# Stepwise mutation of a minibinder against an ester cyclase

The target is an ester cyclase from Actinomycetota, or possibly one domain of it.

Target sequence: MEAVTADDPRVLVRRLHAEAMGARDLDLLDRYFAPDFVSHNRPPELPPGLAGVKAFFQLFRDALPDVDVTVDQLLCEGEWVAVATTTRGTHTGAPLLGIPATGRRVEITGVDMIRVCDGRIVEHRGLTDTVGLLHQLS

Starting binder sequence: DDDDDDKKIKSAMKLIQKVYKEIRRYLKKAHKKEKKNGDDGGNAKIIKSLLQRLDKIMRKPTFAFFFSFR

This is the structural model for those sequences.
């Protein structure tokens, strides 16, 4: 990575999380992703590419109307950004993990690796603490 | 139909393990590079923290059914 200011992938990833997860309009994500974007851990029920990312975020927003995301750690090495997040919300909306609204506050941790080329996200791998979430909803 | 659900869970677990291995491999490679270069301890500490979170997530098996939107 050459430029620390304008081309810093960390800035892109922070802005993505600030706007996409807190924004009302997921169409803002179009500005951050390459057309050929690939996620390697796409749920088979979701469409490929960016459409799948939007669907995934919409599921959490539907389940947790007050959803909020914190970036806990962020590392850029080469083209890759590794990011640790904590997603918080109250389960008052749509079903989550197949469980109807519980009224419980949840805290979901994860680690994602995001590759950035030419100012756009092209590739993703990530893991979410699903067992921890399930325990909070049970 | 139970056979279908079992296949979906097994396939999801394989994918999760593959993703874990790739992320862990990358972080370990980055860690070795930071050590060799004598880079600031800040990046090494961040990598260690990321590895710890990743490993903690994987000690509790995940189920593919949470990706089901049925």
């Amino acid at each position: 990575m050459e430029a620390v200011t304008a081309d810093d992938p960390r800035v892109l990833v922070r802005r993505l999380h600030a706007e996409a997860m807190g924004a009302r309009d997921l169409d803002l994500l179009d500005r951050y992703f390459a057309p050929d974007f690939v996620s390697h851990n796409r749920p088979p029920e979701l469409p490929p590419g960016l459409a799948g990312v939007k669907a995934f975020f919409q599921l959490f927003r539907d389940a947790l109307p007050d959803v909020d995301v914190t970036v806990d750690q962020l590392l850029c090495e080469g083209e890759w950004v590794a990011v640790a997040t904590t997603t918080r919300g109250t389960h008052t909306g749509a079903p989550l993990l197949g469980i109807p609204a519980t009224g419980r506050r949840v805290e979901i941790t994860g680690v994602d690796m995001i590759r950035v080329c030419d100012g756009r996200i092209v590739e993703h791998r990530g893991l979410t603490d699903t067992v921890g979430l399930l325990h909070q909803l049970s | 139909d139970d056979d279908d659900d079992d296949k979906k869970i097994k396939s999801a677990m394989k994918l999760i393990q593959k993703v874990y291995k790739e992320i862990r491999r990358y972080l370990k490679k980055a860690h070795k590079k930071e050590k060799k270069n004598g880079d600031d301890g800040g990046n090494a500490k961040i990598i260690k923290s990321l590895l710890q979170r990743l490993d903690k997530i994987m000690r509790k098996p995940t189920f593919a059914f949470f990706f089901s939107f049925r």

All structures and outcomes described here are model predictions, and none has been checked by experiment.

## Round 1: R53E

Binder R53, in helix 2, forms a salt bridge with target D72, packs against A84, T109 and V111, and hydrogen-bonds to the T85 and G110 backbone. The prediction is that R53E greatly weakens binding. No reliable pose emerges, probably because glutamate is shorter, cannot donate those bonds and repels D72. The starting sequence remains the working design.

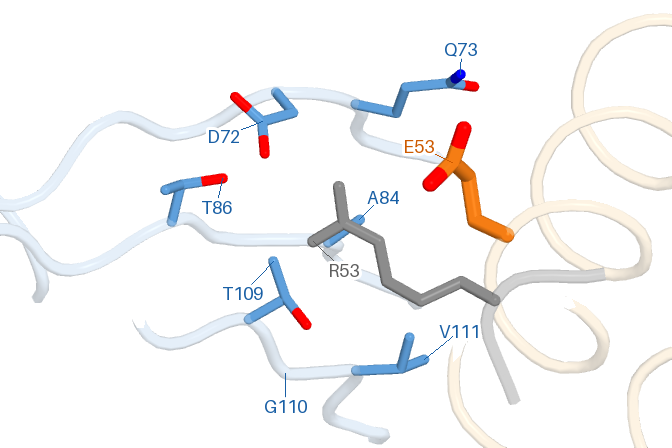
R53E near target D72, A84 and V111, with the old side chain gray, the new one orange and target residues blue. Each close-up shows one of several predicted models, with close polar atoms joined by dashes; a bond that most other predictions lack is treated as absent in the text.

## Round 2: V19A, T62V and F67Y

In helix 1, V19 rests on target N41 and R125–L127. In helix 2, T62 has no steady partner and F67 touches target F56. Together, these mutations lower predicted binding sharply and are discarded. The binder cannot be placed with confidence. Alanine may leave a gap at position 19, but no single mutation can be blamed.

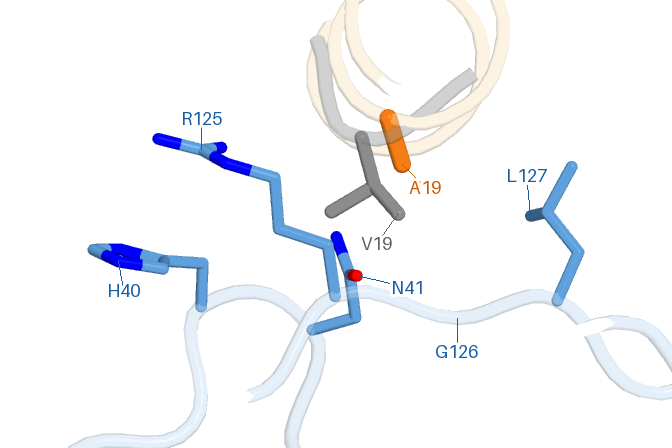
V19A beside target N41 and R125–L127.

## Round 3: V19I

Binder V19, lying against target N41 and R125–L127, now gains one carbon. After V19I, the binder is expected to bind as before. Isoleucine meets the same residues, suggesting that either branched side chain fits. The working design keeps valine.

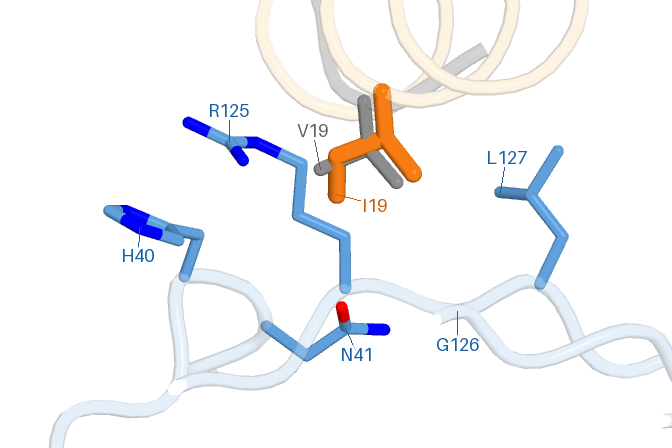
V19I beside target N41 and R125–L127.

## Round 4: Y26F and I46F

Y26, in helix 1, packs against target E77, W80 and M113 and hydrogen-bonds to the E77 backbone. I46, in helix 2, touches target L75. The model suggests that the pair weakens binding, and it is dropped. With no dependable pose, the loss of the hydroxyl cannot be separated from the added bulk at position 46.

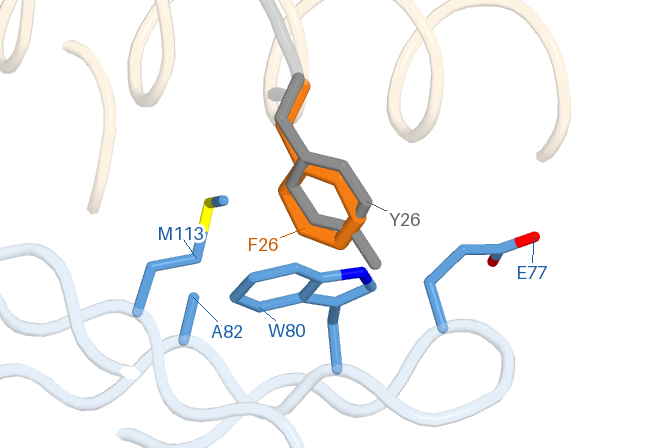
Y26F with target E77, W80 and M113.

## Round 5: E34Y

Binder E34, in helix 1, sits close to the like charge of target E77. Consider E34Y, which improves predicted binding and enters the working design. Tyrosine packs against E77 and hydrogen-bonds to it, although binder L50 loses touch with target L75. The gain plausibly comes from exchanging repulsion for attraction.

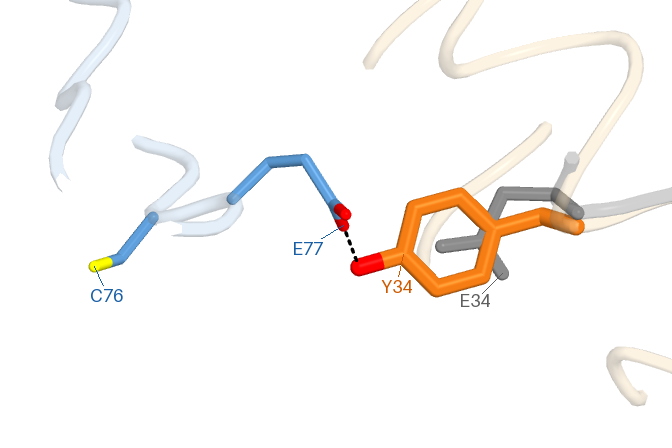
E34Y beside target C76 and E77.

## Round 6: L50I

Binder L50, in helix 2, contacts target Q73 and A84. After L50I, the binder is predicted to bind more tightly, and the mutation is retained. Isoleucine keeps Q73 and trades A84 for A82 and V111, while binder L27 comes to rest on target M113. Branching nearer the backbone may suit this largely nonpolar patch of sheet.

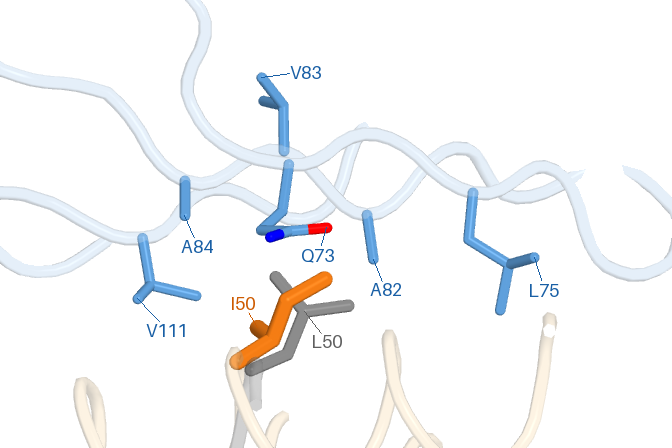
L50I among target Q73, A82, A84 and V111.

## Round 7: L27N

L27, in helix 1, now touches target M113. The expectation is that L27N greatly weakens binding, so leucine stays. No credible pose is found. A polar amide is probably a poor partner for methionine, and may also disturb the binder's own helical packing.

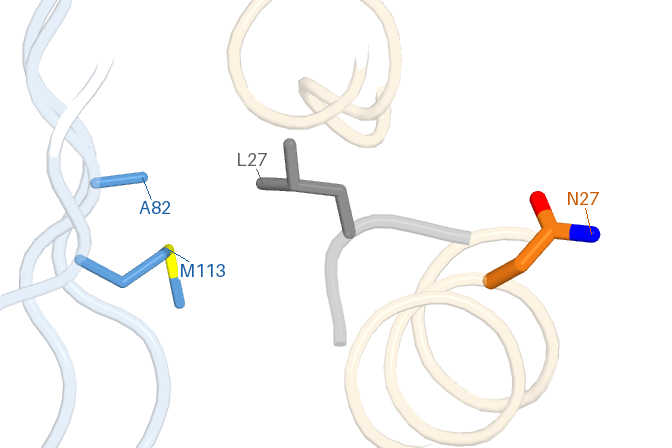
L27N, laid onto the earlier design's pose, near target A82 and M113.

## Round 8: L27Q, R53Y and I57V

Binder L27 contacts target M113, and R53 pairs with target D72 and bonds to the T85 backbone. I57, in helix 2, lies on target G110, L127 and D129. This combination severely worsens predicted binding and is set aside. The pose is unresolved. Losing both the leucine and the salt bridge could account for this, leaving the effect of I57V unknown.

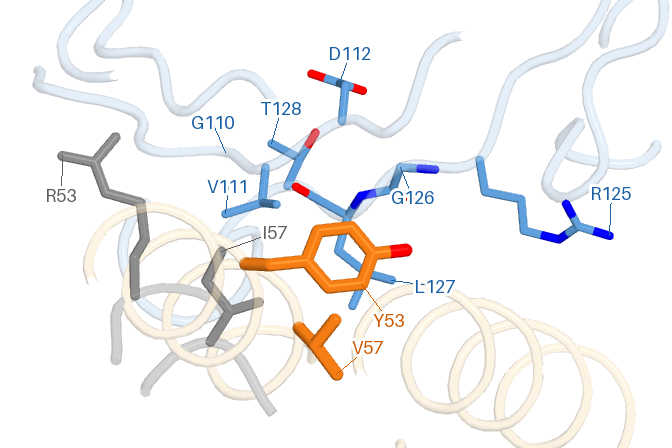
R53Y and I57V, laid onto the earlier design's pose, near target G110–D112 and R125–T128.

## Round 9: E22R, L27Q and F66Q

E22, in helix 1, forms a salt bridge with target R125. Binder L27 touches target M113, and F66 has no steady contact. After these mutations, the binder is expected to bind far more loosely, and none is kept. No trustworthy pose remains. Arginine facing R125 and a polar residue at position 27 are both plausible causes.

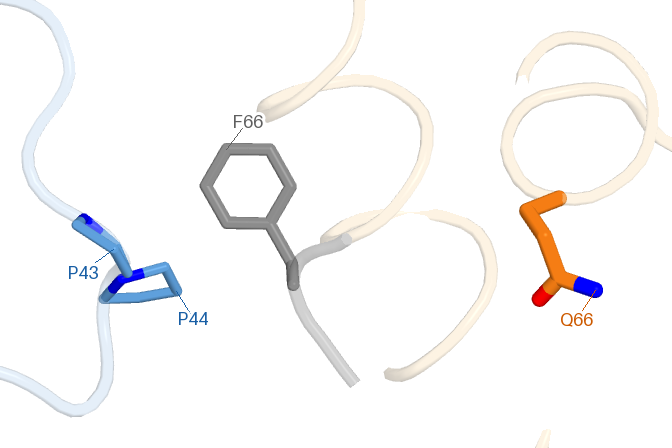
F66Q, laid onto the earlier design's pose, near target P43 and P44.

## Round 10: I16H and V19I

In helix 1, I16 only grazes target L127, while V19 contacts target N41, G126 and L127. The prediction is that the pair strengthens binding, and both join the working design. H16 packs against L127, and I19 keeps valine's partners. The histidine ring may cover L127 better, but I16H is never tested alone, so the gain belongs to the pair.

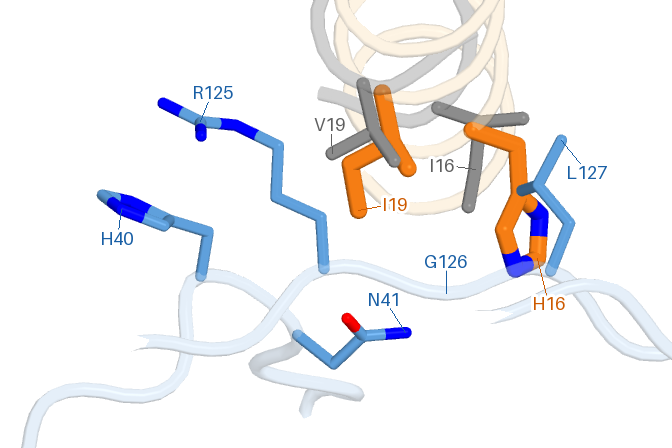
I16H and V19I beside target N41 and R125–L127.

## Round 11: Y26R and L27K

Binder Y26 lies against target E77, W80 and M113, bonding to the E77 backbone, and L27 also touches M113. Consider this double mutation, which reduces predicted binding drastically and is rejected. The model finds no convincing pose. Although E77 is acidic, two positive charges probably sit badly against nonpolar W80 and M113.

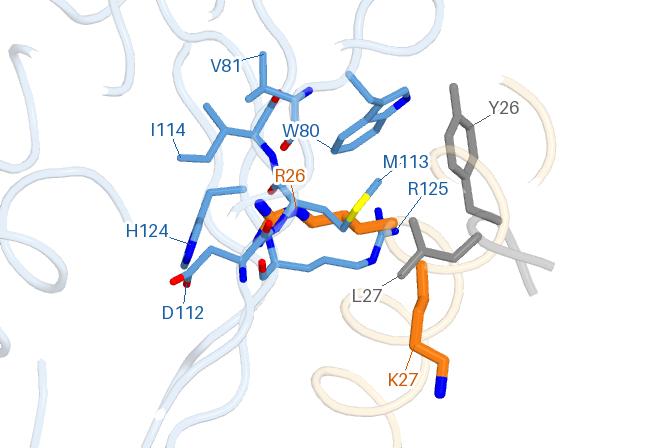
Y26R and L27K, laid onto the earlier design's pose, near target W80 and M113.

## Round 12: K56R

Binder K56, in helix 2, has no lasting contact with the target. After K56R, predicted binding is about the same, and lysine stays. Arginine also finds no partner, as might be expected of a conservative exchange outside the interface, though binder K60 now touches target D129.

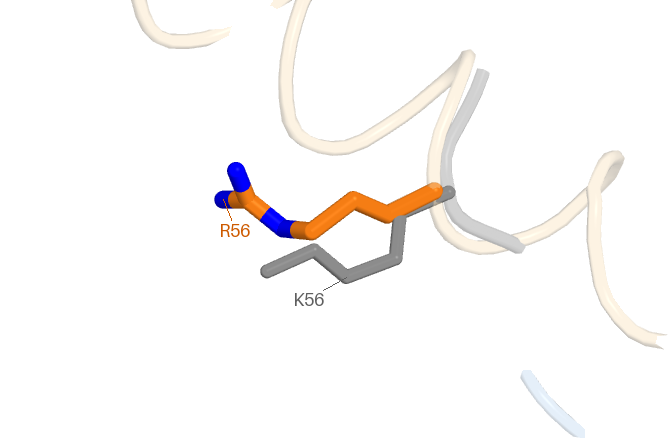
K56R, with no target residue close enough to draw.

## Round 13: K8N, L15I and E22S

In helix 1, K8 brushes target P44 and E45, L15 touches target R42, and E22 pairs with target R125. The model suggests that these mutations leave binding essentially unchanged, and they are not adopted. N8 and I15 make no steady contacts, while S22 hydrogen-bonds to R125. That bond may partly replace the salt bridge.

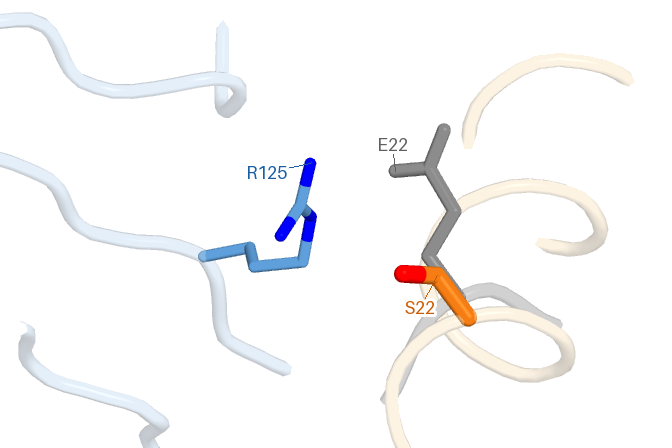
E22S beside target R125.

## Round 14: Y20V

Binder Y20, in helix 1, packs against target L127. Consider Y20V, which worsens predicted binding, so tyrosine is retained. Valine still reaches L127, and binder K60 gains target D129, but binder I19 and I23 lose L127 and G126, respectively. The large ring may help seat the surrounding helix on this strand.

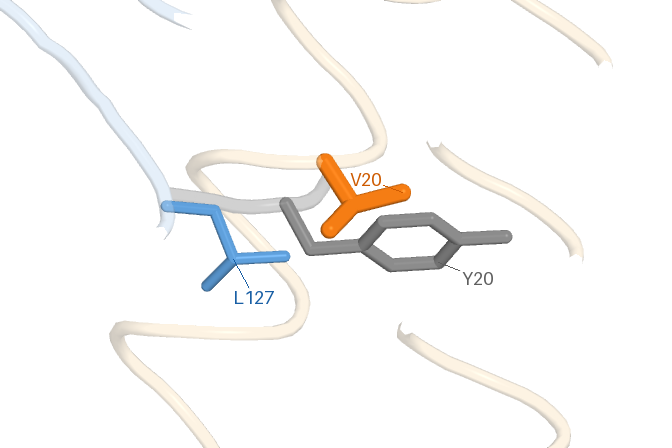
Y20V beside target L127.

## Round 15: T62M and F65I

Late in helix 2, T62 skims target V131 and F65 has no steady partner. After both mutations, the binder is expected to bind as before, and the working design stands. I65 touches V131 while M62 makes no steady contact, so one peripheral contact seems simply to replace another.

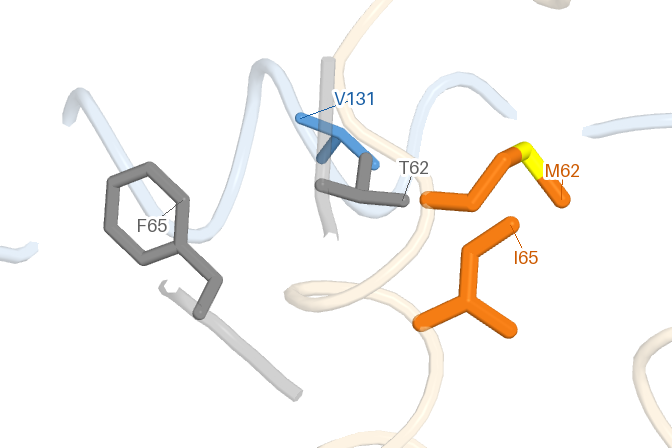
T62M and F65I near target V131, with the old binder laid onto the new pose.

## Round 16: I23M and F69L

I23, in helix 1, contacts target M113, R125 and G126, whereas binder F69 has no steady contact. The prediction is that the pair makes little difference to binding, and neither is kept. M23 additionally reaches target V111 and D112, L69 remains unengaged, and binder I19 loses G126. Methionine's longer reach may be offset by that loss or by its flexibility.

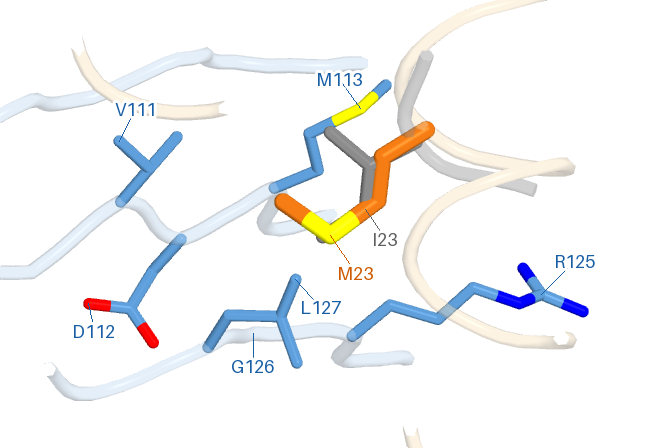
I23M among target V111–M113 and R125–L127.

## Round 17: Y26F, I47T and P61Q

Binder Y26 packs against target E77, W80 and M113 and bonds to the E77 backbone. In helix 2, I47 touches target L75 and P61 has no steady partner. Together, the mutations improve predicted binding, and all three are carried forward.

F26 keeps the packing without the hydrogen bond, T47 still meets L75, and Q61 grazes target V131. Binder Y34, K60 and A64 gain target L75, D129 and V131, respectively, while A30 and Y34 stop packing on E77 and M58 leaves L127. Removing proline may let helix 2 settle, but the individual effects are not separable. The hydroxyl at position 26 appears dispensable here, which casts suspicion on I46F in round 4.

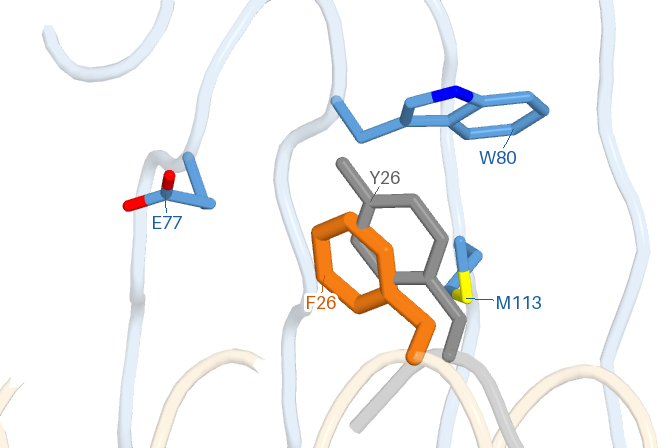
Y26F with target E77, W80 and M113.

## Round 18: A30S

Binder A30, in helix 1, makes only glancing contact with target E77. After A30S, the binder is predicted to bind much as before, and alanine stays. Serine brushes target L75 and E77, apparently too lightly to matter.

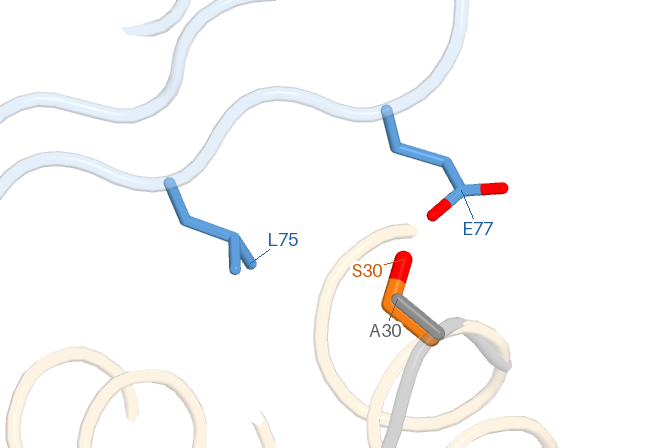
A30S near target L75 and E77.

## Round 19: K32R and S68L

Neither K32 in helix 1 nor S68 in helix 2 contacts the target steadily. The expectation is that the pair greatly weakens binding, and it is discarded. The binder adopts a different pose, with L68 against target T130 and R32 still unengaged. These contacts do not explain so large a loss.

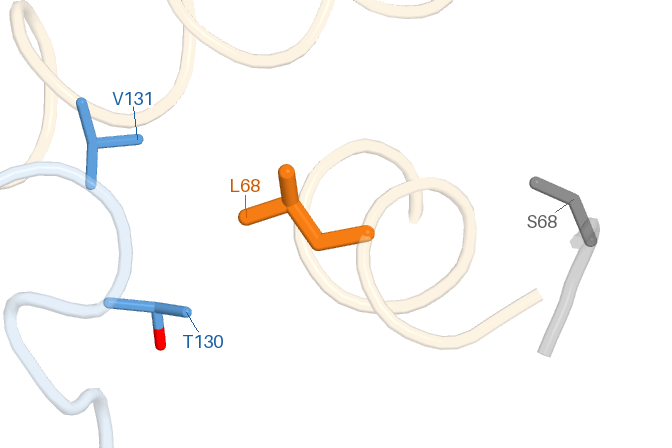
S68L near target T130 and V131, with the old binder laid onto the new pose.

## What the target wants from a binder

The best design is that of round 17, carrying I16H, V19I, Y26F, E34Y, I47T, L50I and P61Q. It has a confidently modelled interface and is predicted to bind far better than the starting design.

Final binder sequence: DDDDDDKKIKSAMKLHQKIYKEIRRFLKKAHKKYKKNGDDGGNAKITKSILQRLDKIMRKQTFAFFFSFR

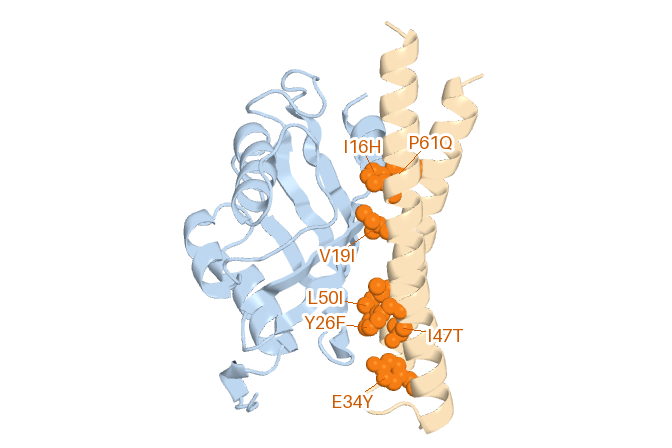
The final complex, with the target pale blue, the binder pale orange and side chains that differ from the start as orange spheres.

The predictions favor two helices laid across the target's sheet. In helix 1, they favor a branched nonpolar residue at 19 and a large ring at 20, joined by H16 around target L127. Isoleucine or methionine at 23, an aromatic at 26 and leucine at 27 suit the region around target M113 and W80. In helix 2, isoleucine is preferred to leucine at 50, facing target A82 and V111. Binder L54 and I57 extend this packing, although neither is tested alone.

Among polar contacts, the predictions favor arginine at 53 for target D72 and the T85 backbone, tyrosine at 34 for target E77, and glutamate or perhaps serine at 22 for target R125. Binder K33 and K60 add modelled salt bridges to target E77 and D129. The predictions argue against like charges facing D72, E77 or probably R125, against polar or charged residues at 27, and against shrinking the side chain at 20.